The target was a bacterial transporter substrate-binding domain-containing protein: YYSNKLQFIAPKATKDFKTDAAYLKGKVSGAQRATLAGTYLEDKLPETEAKLYDTQENAYLDLTSGRLDGMLADKYVQYEWLKSKDGSAYEFKGD

The starting antibody Fv, with its heavy chain (HC) and light chain (LC) each numbered sequentially, was: VH: QVQLQQPGAELVMPGASVKLSCKASGYDFLDFFMHWVKQRPGEGLEWIGEIHADYGYINDNQKFKGKATLTVDKSSSTAYMQLSSLTSEDSAVYYCARQGIVDGLNLGLAYWGQGTSVTVSS VL: DIQMTQSPSSLSASLGGKVTITCKASQDIYKRLAWYQHKPGKGPRLLIHYANKLQPGIPSRFSGSGSGRDYSFSISNLEPVDIATYYCLQTLSPFTFGAGTKLELK

The predicted pose of the binder on its target:
Amino acid sequence: YYSNKLQFIAPKATKDFKTDAAYLKGKVSGAQRATLAGTYLEDKLPETEAKLYDTQENAYLDLTSGRLDGMLADKYVQYEWLKSKDGSAYEFKGD
Amino acid sequence: QVQLQQPGAELVMPGASVKLSCKASGYDFLDFFMHWVKQRPGEGLEWIGEIHADYGYINDNQKFKGKATLTVDKSSSTAYMQLSSLTSEDSAVYYCARQGIVDGLNLGLAYWGQGTSVTVSS
Amino acid sequence: DIQMTQSPSSLSASLGGKVTITCKASQDIYKRLAWYQHKPGKGPRLLIHYANKLQPGIPSRFSGSGSGRDYSFSISNLEPVDIATYYCLQTLSPFTFGAGTKLELK
Repeated sequence: YYSNKLQFIAPKATKDFKTDAAYLKGKVSGAQRATLAGTYLEDKLPETEAKLYDTQENAYLDLTSGRLDGMLADKYVQYEWLKSKDGSAYEFKGD
Repeated sequence: QVQLQQPGAELVMPGASVKLSCKASGYDFLDFFMHWVKQRPGEGLEWIGEIHADYGYINDNQKFKGKATLTVDKSSSTAYMQLSSLTSEDSAVYYCARQGIVDGLNLGLAYWGQGTSVTVSS
Repeated sequence: DIQMTQSPSSLSASLGGKVTITCKASQDIYKRLAWYQHKPGKGPRLLIHYANKLQPGIPSRFSGSGSGRDYSFSISNLEPVDIATYYCLQTLSPFTFGAGTKLELK
């Protein structure tokens, strides 16, 4: 398990967004199905409402449409997306 | 400013099809889903479905499967909904609406067209 | 699909009064709920998103609350311009409107 390669992103406007299980309870959290991120949500964060997507692009579409409170993915994938125009309202959350 | 332009009215024959248009302006059309909503006379609002203007991904209400087909024309910034096999139950006002996003938060359907009134003649 | 049960179907109220409308979802919708005002001949108007967040330009006499499956919407200090039909919309997916509440003045 390489969980230190995973990081949440969420809107910049959600300044108090935390990544612990207590905060994520009752939140809608996205990830790509059958990835380390998707597995982490299902195994380690069972009280979040996990939405799993066939592609990373579909997860980003739901994030930018405001359907997700945040999403978890590989830190490098997130970093590249955050540099794009679509990612400009979002930032890394937690560690 | 966000604007969604729809034709005012359509009169159509039972059994025919109609293709309703929604021309978008004032924003980057390719960045958003376009939604469609039905309202029969004297009845409430009913969500039909949504299409992403760039990627073409569709989520729809199962009730309208086979009835409504959603498409877009990227070059004209226009969304379309085709209604097939028209009956009197399809006589309604049909709205297009763009989802509102503020700081990454979903606002629901914040921007609406004025609606197209479809009348299926008997 | 998520069912939205909106109550009441109609209301009669006096100017300056207060009304409350409720929506109950068939499952938790995590505050993915919006409230709309709809007047004949116009497109619906978004009043409140994320259960309790007022849209810019909407008067503070409109308010929303709720979580889980149970949500409420209120208009205080009613004005003649508030005569309309009001709808809730769950936005978790797929979208579902409540049946609507028609507001009339006494």

All structures and outcomes here were predicted by a model and remain plausible but untested.

The first variant carried LC R32V in CDR-L1. The arginine lay against target V28, hydrogen-bonded to the backbone of target R67 and formed a salt bridge with target D69. The modelled interface deteriorated sharply, and the antibody could not be placed reliably. Valine probably lacked both the reach and the charge to serve this site.

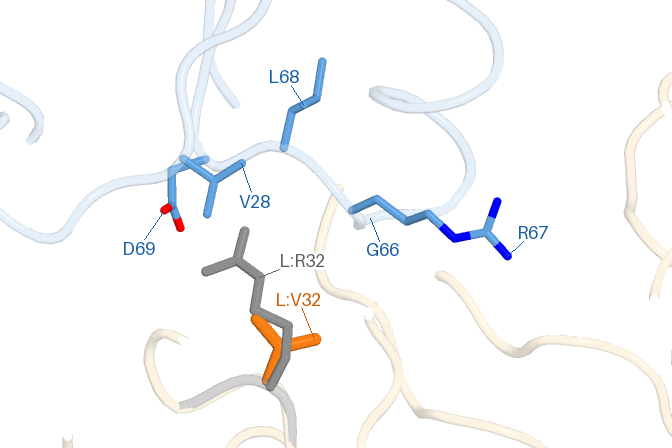
LC R32V overlaid on the parent pose, with the old side chain gray, the new one orange and target residues, including V28, R67 and D69, blue. Here and below, any dashes link polar atoms that lie close in one sampled model; the discussion ignores those that don't recur across predictions.

HC Y57R replaced a CDR-H2 tyrosine resting on N58 and L61 in a target helix. This variant was superior by the score and became the parent sequence. Arginine kept the L61 contact, hydrogen-bonded to the N58 backbone and formed a salt bridge with target D62. Those gains apparently outweighed its proximity to the positive target R67.

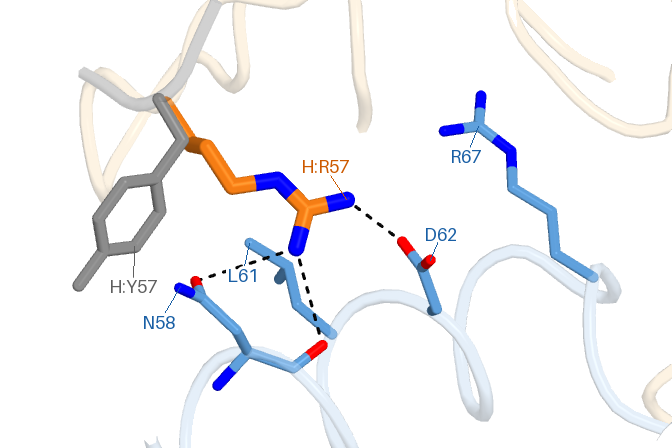
HC Y57R with target N58, L61, D62 and R67.

LC T91V changed a CDR-L3 threonine that had no stable contact with the target. The modelled interface was essentially unchanged, and the parent sequence stayed. Valine made no lasting contact either, which likely explained the indifference.

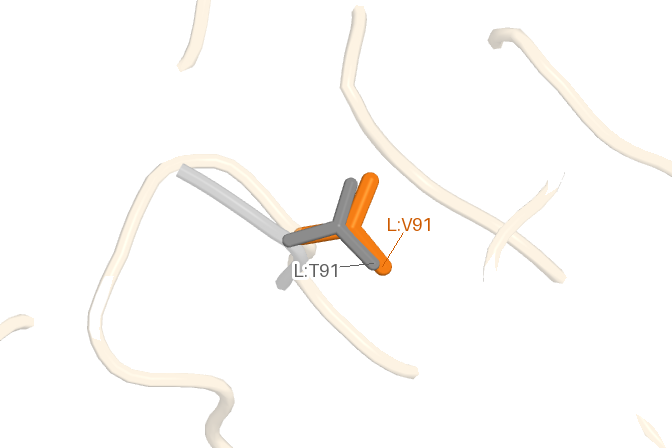
LC T91V, with no target residue near enough to be drawn.

Next came HC F33L + HC Y55K + HC L105K + LC Y30L. HC F33 had touched target L61 and S65, while HC Y55 lay against target E57 and L61 and hydrogen-bonded to D86. HC L105 grazed target G66, and LC Y30 covered target G26, V28 and E49, with a hydrogen bond to E49. The modelled interface improved, and all four mutations were carried forward.

HC L33 retained target S65, HC K55 kept target L61 and formed a salt bridge with E57, and HC K105 brushed target T14, G66 and D69. LC L30 still touched target G26 and E49, without the hydrogen bond, but both it and LC R32 lost their packing against target V28. The lysines may have suited their acidic surroundings, although no single mutation could be credited.

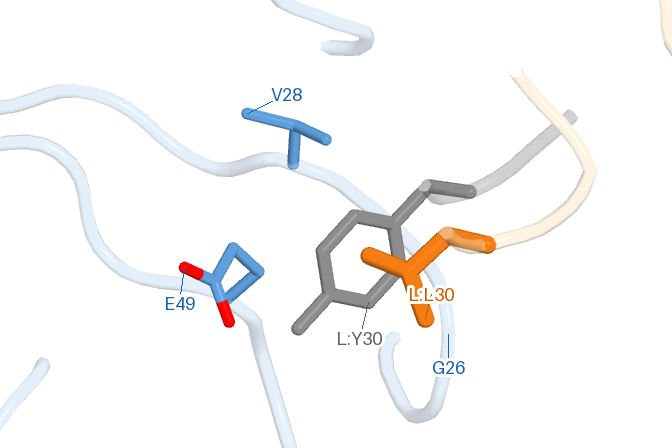
LC Y30L with target G26, V28 and E49.

HC E50N altered the CDR-H2 glutamate that formed a salt bridge with target R67. By the score, the result was far inferior to the parent sequence. No dependable binding arrangement emerged, suggesting that a shorter, neutral amide could not replace the negative charge facing that arginine.

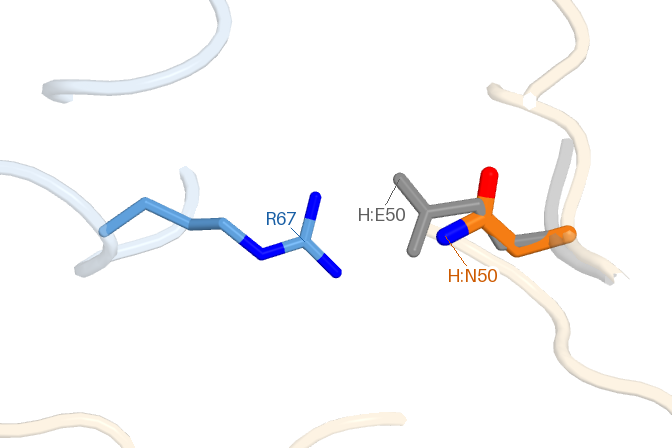
HC E50N overlaid on the parent pose, beside target R67.

In LC L92K, the outgoing CDR-L3 leucine only skimmed target V28 and K51. A steep deterioration of the modelled interface followed, leaving the antibody's position uncertain. A new lysine close to target K51 may have been repelled by it.

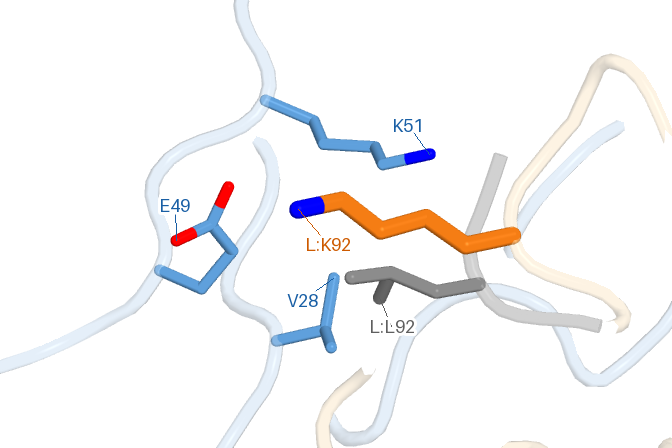
LC L92K overlaid on the parent pose, near target V28, E49 and K51.

Another variant combined HC R57Y + HC I101E + LC R32K + LC F95Y. HC R57 had engaged target N58, L61 and D62, and HC I101 rested on target S65. LC R32 paired with target D69, while LC F95 lightly touched target R67. The combination proved far inferior by the score and gave no trustworthy complex. Undoing the earlier gain at HC 57 plausibly contributed, but the four effects could not be separated.

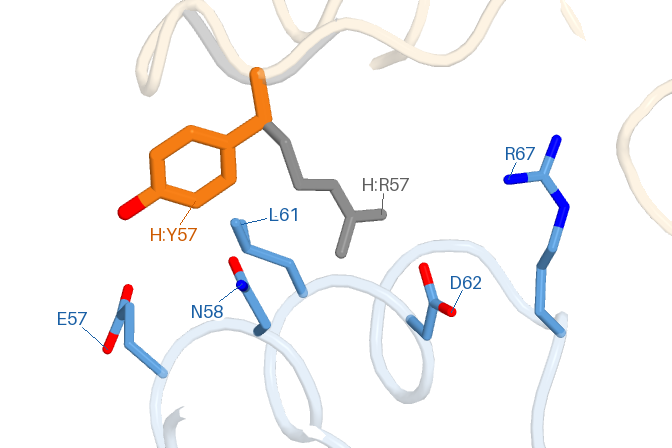
HC R57Y overlaid on the parent pose, near target N58, L61, D62 and R67.

HC N106L changed a CDR-H3 asparagine that sat against target G66, their backbones joined by a hydrogen bond. The modelled interface improved, so leucine entered the parent sequence. It made the same contacts, which therefore did not explain the gain. Possibly a nonpolar side chain was easier to bury against this target loop than an amide.

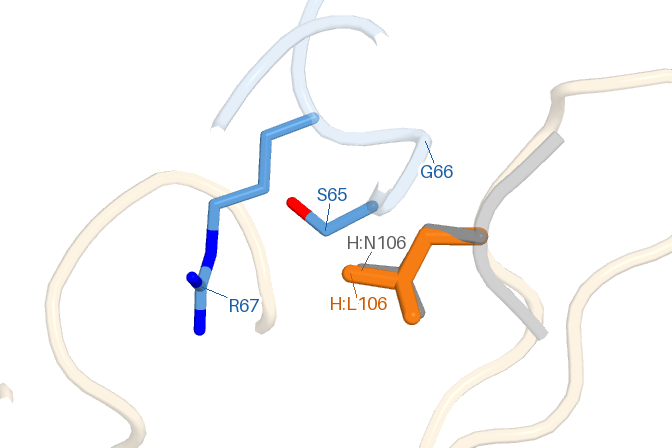
HC N106L with target S65, G66 and R67.

HC H35W + HC E50N + HC D103I + LC L30Y followed. HC H35 had grazed target R67, the salt-bridge partner of HC E50. HC D103 touched target A13, and LC L30 touched target G26 and E49. Here the modelled interface deteriorated greatly, with no reliable placement. HC E50N had done similar damage alone and might have been enough, so little could be concluded about its companions.

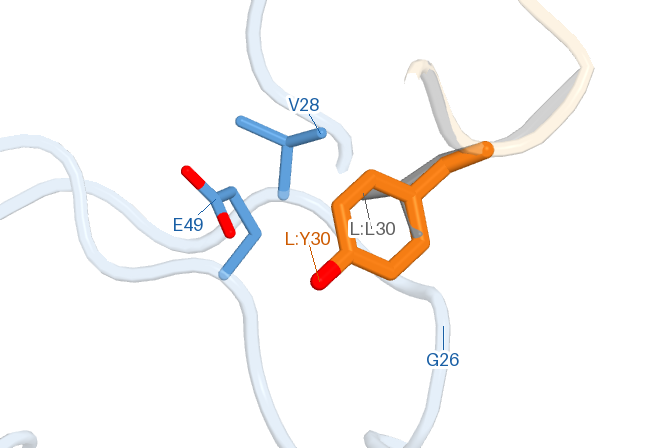
LC L30Y overlaid on the parent pose, near target G26, V28 and E49.

HC I101D put aspartate in place of the CDR-H3 isoleucine lying against target S65. This was much inferior by the score. Aspartate held no consistent contact with the target, probably because a short, charged side chain preferred water to a site offering no compensating charge.

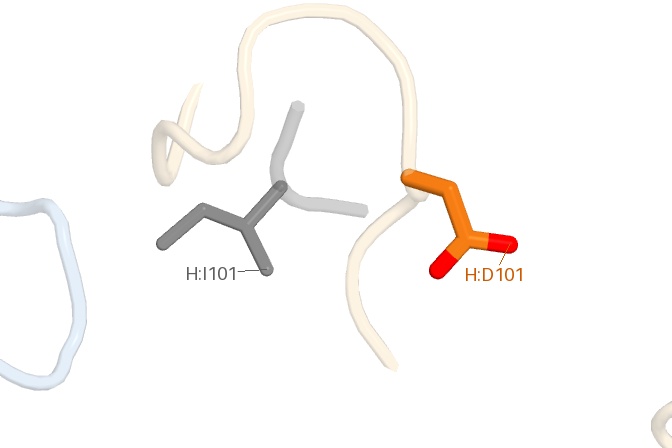
HC I101D with the parent overlaid on the variant's pose and no target residue near enough to be drawn.

HC L106A trimmed the leucine that contacted target G66 and shared a backbone hydrogen bond with it. The modelled interface deteriorated. Both interactions survived with alanine, leaving the cause unclear, though leucine's larger nonpolar surface may have filled the space better.

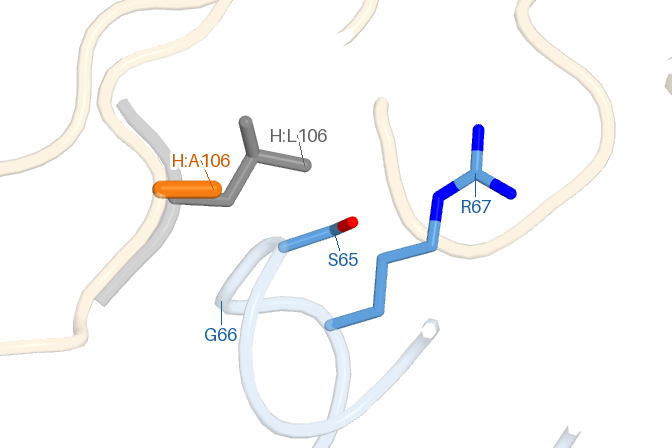
HC L106A with target S65, G66 and R67.

HC K105P replaced a CDR-H3 lysine that by then formed a salt bridge with target D69. The variant was markedly inferior by the score. Proline only brushed target G66, and the antibody shifted, separating HC I101 from target S65 and HC D103 from target A13. HC R57 also moved clear of the like-charged target R67, evidently too little compensation. Both the missing charge and proline's constraint on the loop could have been responsible.

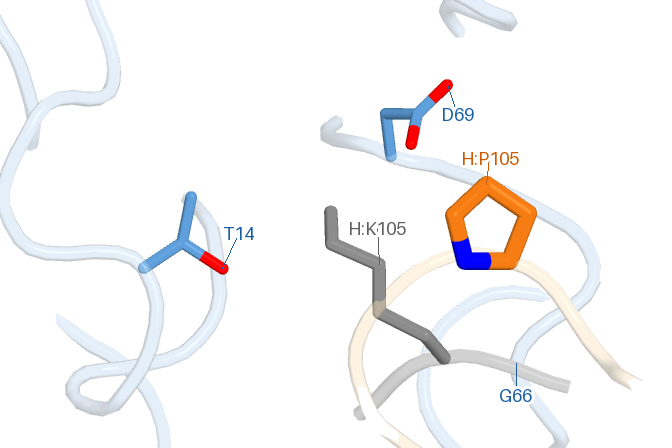
HC K105P with target T14, G66 and D69.

HC D31R reversed a charge in CDR-H1. The aspartate had formed a salt bridge with target K85 in the starting design, but now made only glancing contact. The modelled interface deteriorated severely, and no convincing complex was found. Repulsion between the new arginine and target K85 was a likely cause.

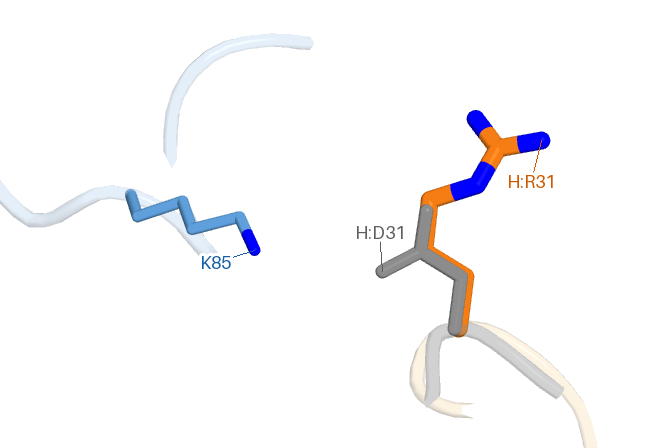
HC D31R overlaid on the parent pose, beside target K85.

Then came HC L33I + HC K55S + HC R57Y + HC L106G. HC L33 had touched target S65, and HC L106 target G66. HC K55 and HC R57 both lay on target L61, with the lysine now paired to target D86 and the arginine bonded to target D62 and N58. By the score this variant was far inferior, and its orientation could not be established. Removing two salt bridges and loosening CDR-H3 with glycine might each have contributed.

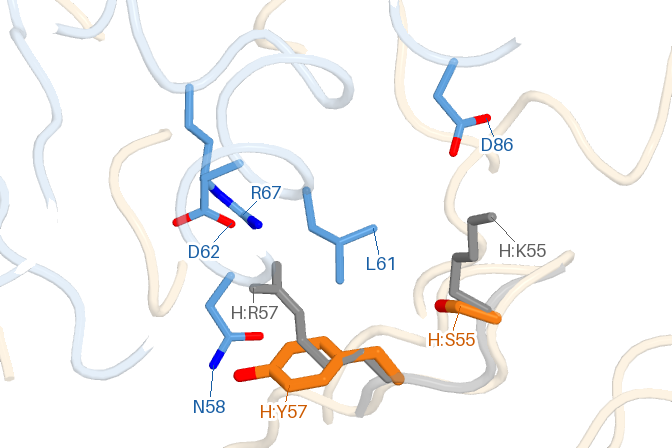
HC R57Y + HC K55S overlaid on the parent pose, near target N58, L61, D62 and D86.

HC K55L changed only the CDR-H2 lysine that lay on target L61 and paired with target D86. There was a large deterioration in the modelled interface. Leucine lost the salt bridge and scarcely reached L61. The position seemed to call for a long side chain with a polar tip, which lysine and the original tyrosine both supplied.

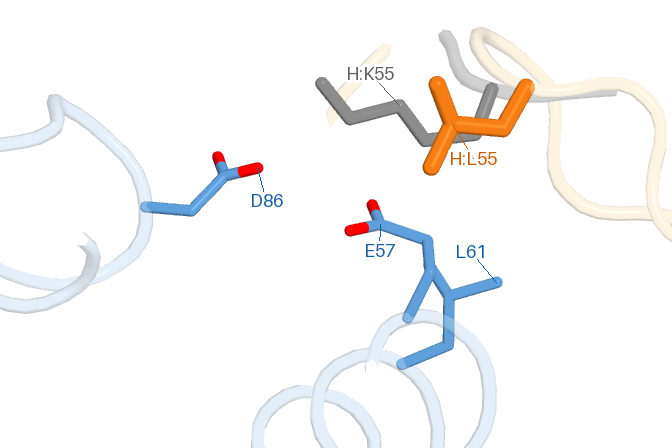
HC K55L with target E57, L61 and D86.

HC I101Q revisited the isoleucine resting on target S65. The variant was about level by the score, and the parent sequence kept isoleucine. Glutamine preserved the packing and added a hydrogen bond to the backbone of target T64, perhaps just repaying the cost of burying an amide. Set beside aspartate, it suggested that polarity was tolerable in a neutral side chain with enough reach.

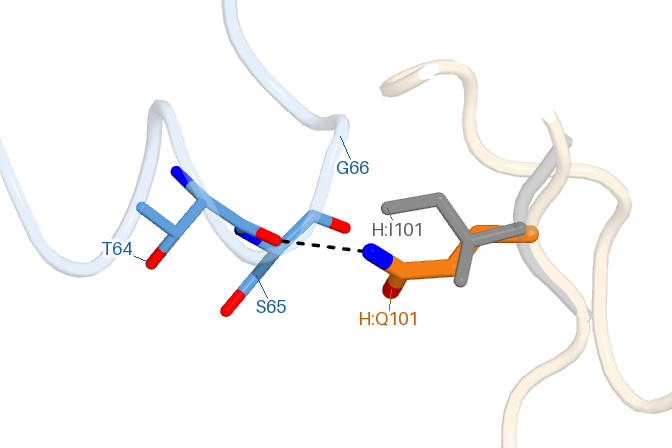
HC I101Q with target T64, S65 and G66.

HC H52Y enlarged a CDR-H2 ring that sat against target L61. This variant was inferior by the score. Tyrosine still contacted L61, but HC D54 now lay near target D86. The bulkier ring may have adjusted the fit enough to bring these two negative charges together.

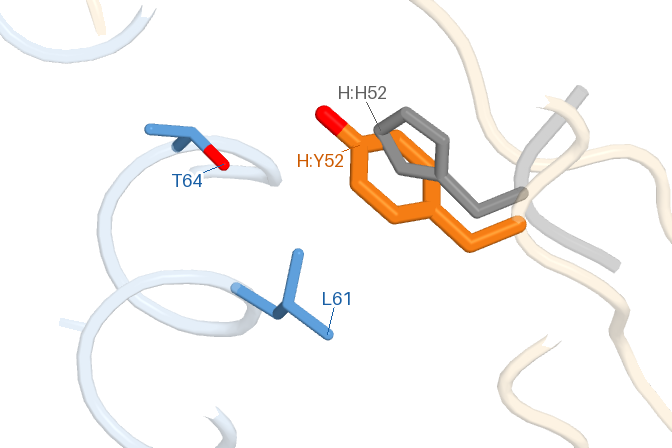
HC H52Y with target L61 and T64.

The best design thus carried HC F33L + HC Y55K + HC Y57R + HC L105K + HC N106L + LC Y30L. It was far superior to the start by the score, and its interface was predicted with confidence.

Its sequence was: VH: QVQLQQPGAELVMPGASVKLSCKASGYDFLDFLMHWVKQRPGEGLEWIGEIHADKGRINDNQKFKGKATLTVDKSSSTAYMQLSSLTSEDSAVYYCARQGIVDGKLLGLAYWGQGTSVTVSS VL: DIQMTQSPSSLSASLGGKVTITCKASQDILKRLAWYQHKPGKGPRLLIHYANKLQPGIPSRFSGSGSGRDYSFSISNLEPVDIATYYCLQTLSPFTFGAGTKLELK

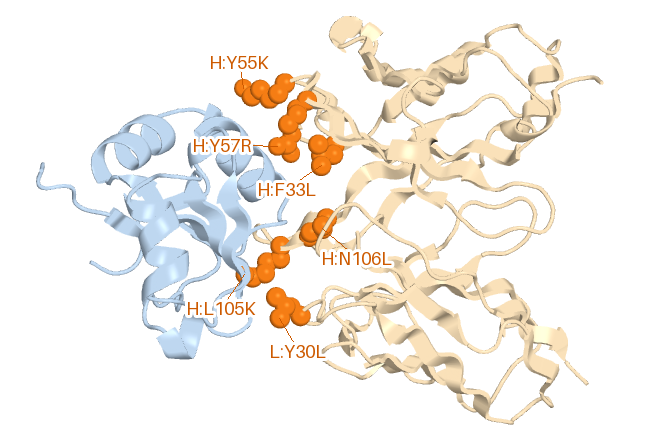
The whole final complex, with the target pale blue, the antibody pale orange and side chains differing from the start as orange spheres.

Overall, the predictions favored complementary charges around the target stretch from L61 to D69. That meant an acid at HC 50 facing target R67, and long, positive side chains at HC 57 for target D62, at HC 55 for target D86 or E57, and at HC 105 and LC 32 for target D69.

Between those charges, they favored moderately sized packing residues: histidine at HC 52 on target L61, leucine at HC 106 on target G66, and isoleucine or glutamine at HC 101 on target S65. Leucines at HC 33 and LC 30 were compatible, though never tested alone.

The changes to avoid, by these predictions, were removing the charges from those salt bridges, placing positive residues at HC 31 or LC 92 near target lysines, putting aspartate at HC 101 or proline at HC 105, shrinking HC 106 and enlarging HC 52 to tyrosine.